Designing a minibinder for an archaeal MoaD/ThiS family protein

The target is a MoaD/ThiS family protein from Archaea.

Target sequence: MPRHRYMLIRILNNGVRTELEFDGPCSIESIIQKMGILPSTVLAIHNDSVVPYNAIVNEDIELELIIVSSGG

Starting binder sequence: MKELLEIAEEVLSPEEMARVRRQFEGPSPTFARIIAGYEKAKNTSPEAVEQIMTGFFMVVLPEDSPETAEEKARAFMRIFRRRRAAAAQ

Predicted starting complex, target first:
Amino acid sequence: MPRHRYMLIRILNNGVRTELEFDGPCSIESIIQKMGILPSTVLAIHNDSVVPYNAIVNEDIELELIIVSSGG
Amino acid sequence: MKELLEIAEEVLSPEEMARVRRQFEGPSPTFARIIAGYEKAKNTSPEAVEQIMTGFFMVVLPEDSPETAEEKARAFMRIFRRRRAAAAQ
């Protein structure tokens, strides 16, 4: 693979840890979608703060997803 | 927290508001996380506040559609912004 700055994104979702790698800057929404999750069903938490879906991530982070819709 | 409750009361019916107050009396873990998020975002990120309030309404009123929760969050945000503008003079 070409050498890029891979970002390691660690996700905690309902007690399950997942790790994703991205080739460059990405939105919170893109990360959630890559998990196969509808963004409207969760809130993304970083450093104990809610992060807007359109925020751009350009470094390694850890996110927690809080489920706000259990489906209907 | 008076701010959130005062604004929610303008958006919600008395029955819905009773459910909000009940959640504050015995918060679920998810509700507690939502409230903590509101407190952190309220002075720094209006987009985050709107997303938080959509989640708030989904948790408190799970029988509403996601679209209805979004409408209530937008109504909340109109009042929220109005109050902040008035306070800033």

All structures here are computed rather than measured, so every effect on binding should be read as a prediction.

Step 1. What happens if the binder changes from I to M at position 52, in helix 4? Prediction: The mutation is expected to reduce affinity. I52 rests against target V50, whereas the methionine variant cannot be placed reliably on the target. A branched side chain may fit here better than a long, flexible one. The starting sequence remains the working design, which only a higher-ranking variant replaces.

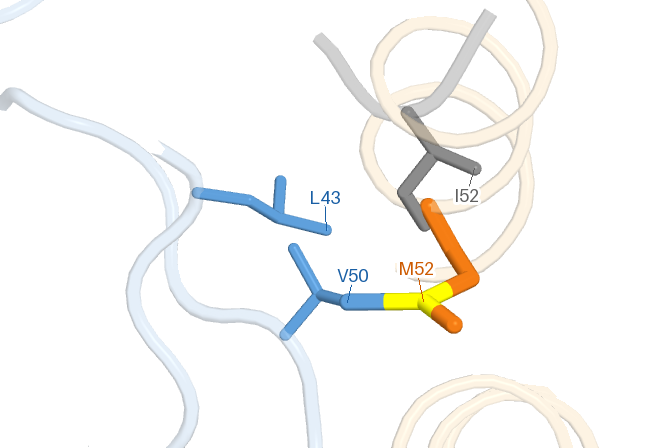
I to M at position 52 near target L43 and V50, with the old side chain gray, the new one orange and target residues blue. Each close-up shows one of several predicted models, with close polar atoms joined by dashes; the discussion ignores those that don't recur across predictions.

Step 2. What about R to K at position 33, K to W at 40 and E to N at 47? Prediction: The trio ranks lower. In helix 3, binder R33 forms a salt bridge with target E64 and leans on I66, while binder K40 meets target S49. Binder E47 only grazes target N54. The variant's placement is uncertain, so no single mutation can be blamed.

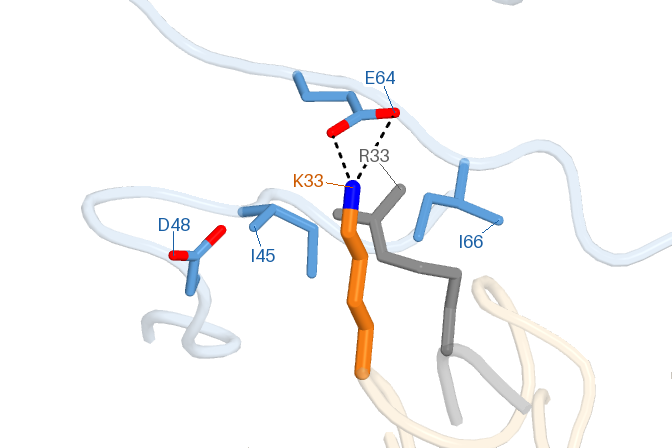
R to K at position 33, with target I45, D48, E64 and I66.

Step 3. How does helix 3 take T to I at position 30, R to Q at 33 and G to V at 37? Prediction: Together they are computed to be unfavorable. Binder T30 and G37 have only marginal contact with target I66 and V50, respectively. No dependable complex emerges, but neutral glutamine cannot keep the salt bridge to target E64, which may contribute.

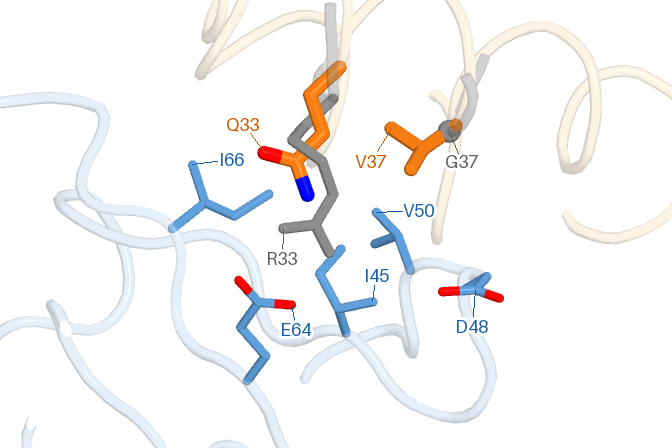
R to Q at position 33 and G to V at 37, with target V50, E64 and I66.

Step 4. What does I to V at position 52 do? Prediction: It is expected to hurt. Valine keeps the branching but is one carbon smaller, perhaps too small to meet target V50 as isoleucine does. The bound arrangement is too uncertain to confirm this.

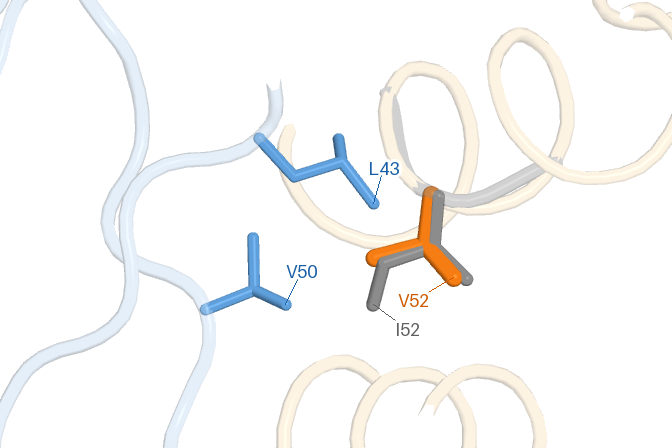
I to V at position 52, overlaid on the earlier design's pose beside target L43 and V50.

Step 5. How does M to R at position 58, in helix 4, compare? Prediction: It ranks about the same and is not kept. Methionine lies against target V68 and S69. Arginine retains V68, meets target S40 and hydrogen bonds to its backbone. Binder I34 also gains target V50, and binder Q51 bonds to the backbone of target N54. Added contacts need not raise predicted affinity, perhaps because drawing a charge out of water has a cost.

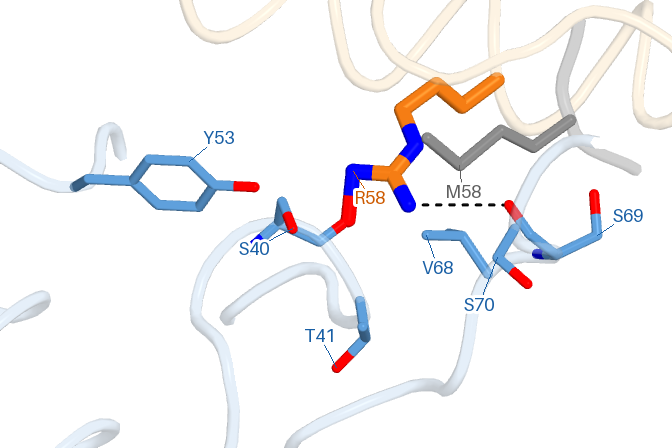
M to R at position 58, with target S40, V68 and S69.

Step 6. What follows from S to Y at position 45, Q to F at 51 and G to Y at 55? Prediction: The set is expected to reduce affinity. Binder S45, in a loop, brushes target P52, and binder G55 brushes target V68. Binder Q51 hydrogen bonds to the backbone of target Y53, which a phenylalanine side chain cannot do. Crowding is also possible, but there is no trustworthy structure to inspect.

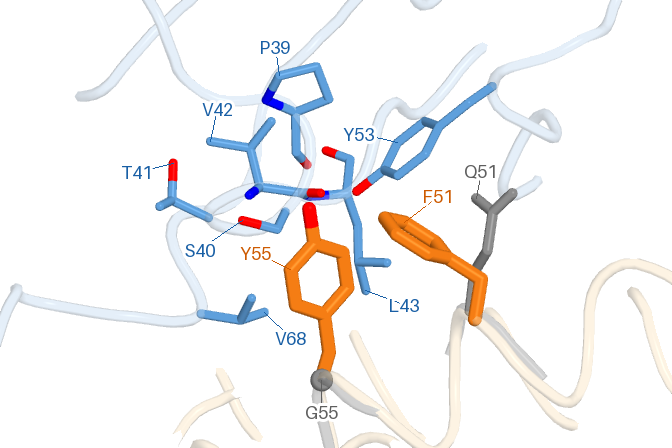
G to Y at position 55 and Q to F at 51, overlaid on the earlier design's pose near target L43, Y53 and V68.

Step 7. And G to L at position 37, in helix 3? Prediction: This is expected to enhance affinity. Glycine scarcely reaches target V50, while leucine settles against I45, S49 and V50, probably covering exposed nonpolar surface. Binder K40 gains a hydrogen bond to the backbone of target N47, and binder A48 gains contact with target V50. L37 joins the working design.

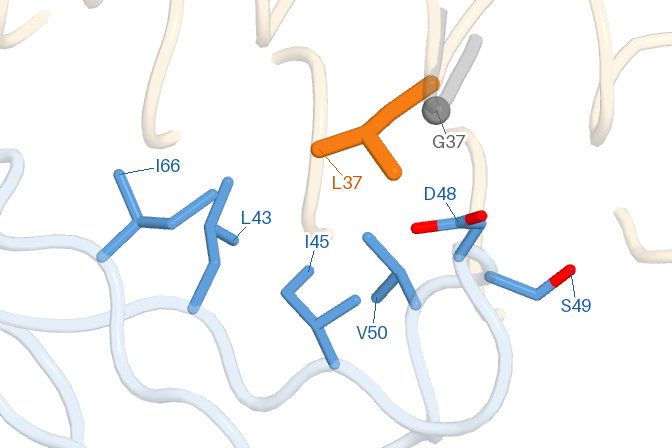
G to L at position 37, with target I45, S49 and V50.

Step 8. How does helix 4 respond to Q to I at position 51, M to S at 58 and V to I at 59? Prediction: The variant ranks lower. Binder I51 touches target V50 and P52 but gives up Y53 and its backbone hydrogen bond. Binder S58 only skims target V68 and S69, while binder I59 still meets V68. Either loss could matter, and neither is tested alone.

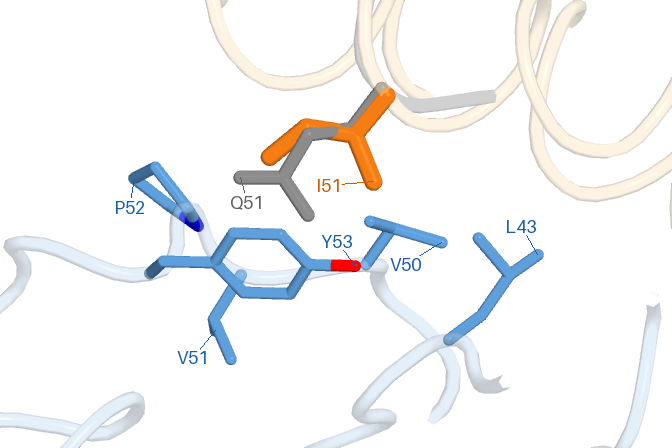
Q to I at position 51, with target V50, P52 and Y53.

Step 9. What comes of I to L at position 52? Prediction: The swap is computed to be unfavorable. Leucine still contacts target V50, but binder L37 loses target S49, binder A48 loses target V50, and binder Q51 loses its bond to target Y53. These side chains are isomers, so shape seems to matter, possibly by setting how the helix sits.

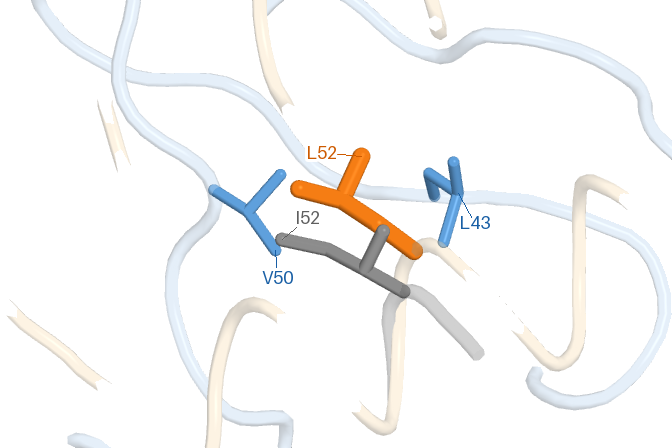
I to L at position 52, with target L43 and V50.

Step 10. What of R to N at position 33, G to S at 55 and E to L at 70? Prediction: They are expected to reduce affinity sharply. Binder G55 and E70, the latter in helix 5, lightly touch target V68 and S40, respectively. Asparagine cannot replace the salt bridge to target E64, a plausible cost, although without a reliable complex the cause stays open.

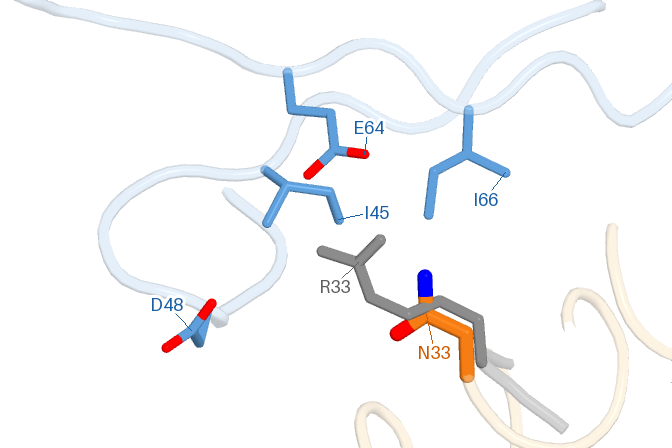
R to N at position 33, with target D48, E64 and I66.

Step 11. Where does K to A at position 40 leave the design? Prediction: It ranks lower. Lysine hydrogen bonds to the backbones of target N47 and D48 and lies along D48. Alanine makes no lasting contact, and binder L37 loses target S49. Holding this target loop appears to take a long hydrogen bond donor.

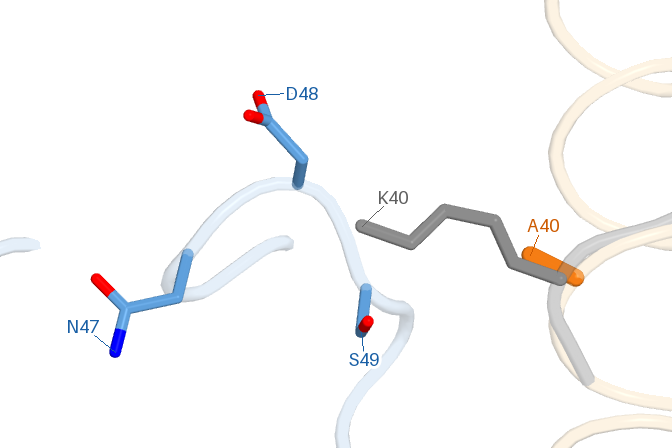
K to A at position 40, with target N47, D48 and S49.

Step 12. What is the effect of A to S at position 48, in helix 4? Prediction: It is expected to hurt. Alanine sits against target V50, whereas serine hardly engages it, and binder Q51 loses its bond to target Y53. A hydroxyl probably suits this nonpolar spot poorly.

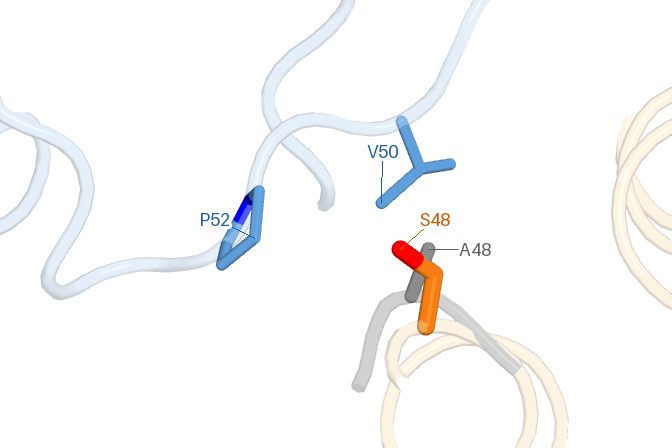
A to S at position 48, with target V50 and P52.

Step 13. How does L to V at position 37 fare? Prediction: Valine is computed to be unfavorable. It keeps target V50 but loses I45 and S49, while binder Q51 shifts from target P52 to V50. Nonpolar character alone seems insufficient without leucine's reach.

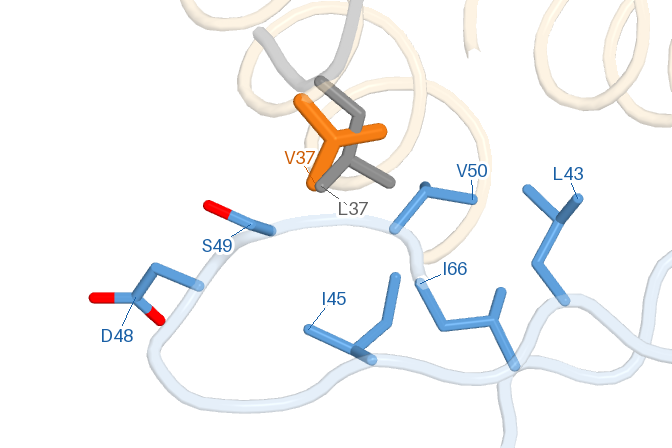
L to V at position 37, with target I45, S49 and V50.

Step 14. What if I to V at position 34 comes with L to K at 37 and E to K at 47? Prediction: The combination ranks far lower. Binder I34 is at the fringe of target L43 and V68, and binder E47 rests on target P52. Putting a charge where leucine covers target I45 and V50 may be costly, but the variant has no clear binding geometry and the mutations cannot be separated.

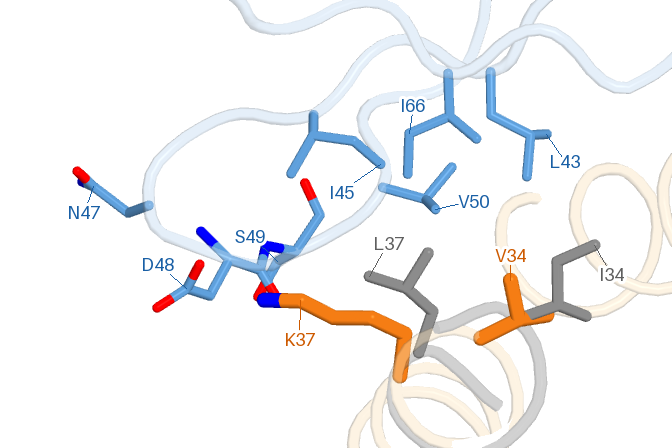
L to K at position 37 and I to V at 34, overlaid on the earlier design's pose near target L43, I45 and V50.

Step 15. What about G to V at position 55, in helix 4? Prediction: It is expected to enhance affinity greatly. Glycine only brushes target V68, while valine nestles against both L43 and V68. Binder I52 now reaches target L43, and binder M58 gains target S40 and T41 while losing S69. Valine likely fills a gap over the target's nonpolar strands. V55 enters the working design.

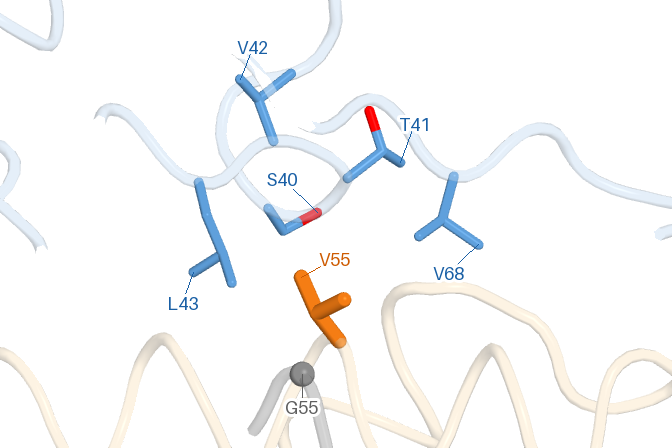
G to V at position 55, with target T41, L43 and V68.

Step 16. What results from R to K at position 19, M to I at 58 and L to N at 61? Prediction: The set ranks higher, and all three are kept. Binder positions 19, in helix 2, and 61, in a loop, have no persistent target contact before or after. Where M58 meets target S40 and T41, I58 meets T41, V68 and S70. Binder T54 gains target S40, binder V55 gains target T41, and the backbone of binder D64 hydrogen bonds to target S70, although binder R33 loses a salt bridge to target D48. The credit belongs to the group.

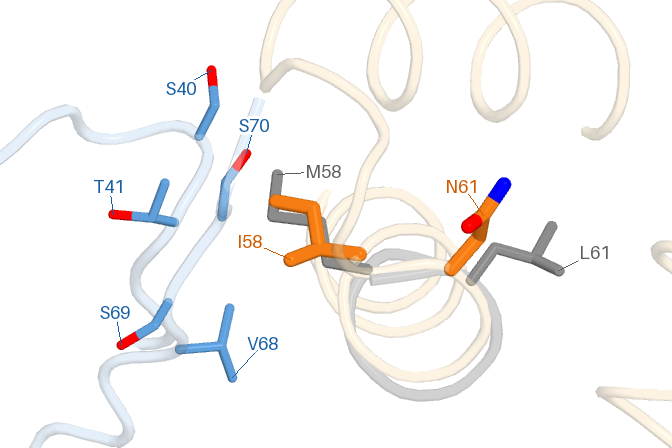
M to I at position 58 and L to N at 61, with target T41, V68 and S70.

The best design overall carries K19, L37, V55, I58 and N61. It ranks far higher than the start, and its interface is predicted with confidence.

Final binder sequence: MKELLEIAEEVLSPEEMAKVRRQFEGPSPTFARIIALYEKAKNTSPEAVEQIMTVFFIVVNPEDSPETAEEKARAFMRIFRRRRAAAAQ

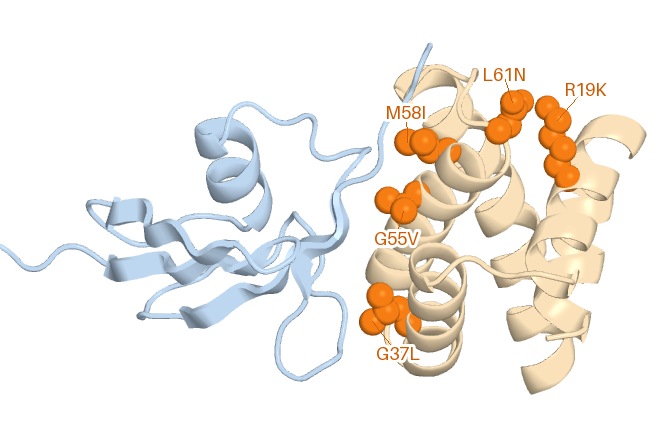
The final complex, with the target pale blue, the binder pale orange and side chains that differ from the start as orange spheres.

What, then, does this target want? The predictions favor well-fitted aliphatic side chains over target L43, I45, V50 and V68. The clearest gains come from binder valine at 55 and leucine at 37, each replacing glycine. At binder position 52, isoleucine is preferred to methionine, valine and leucine, and at 48, alanine is preferred to serine. Binder I58 and V59 extend the cover over target V68, though neither is tested alone.

Around that core, the predictions favor keeping polar links: binder R33 to target E64, binder Q51 to the backbone of target Y53, and binder K40 beside target D48. Of these, only K40 is supported by a single mutation. They disfavor shortening binder residues 37, 40 or 52. Lysine at 37, serine or tyrosine at 55, and replacements for R33 or Q51 also call for caution, with the caveat that each ranks lower only in the company of other mutations.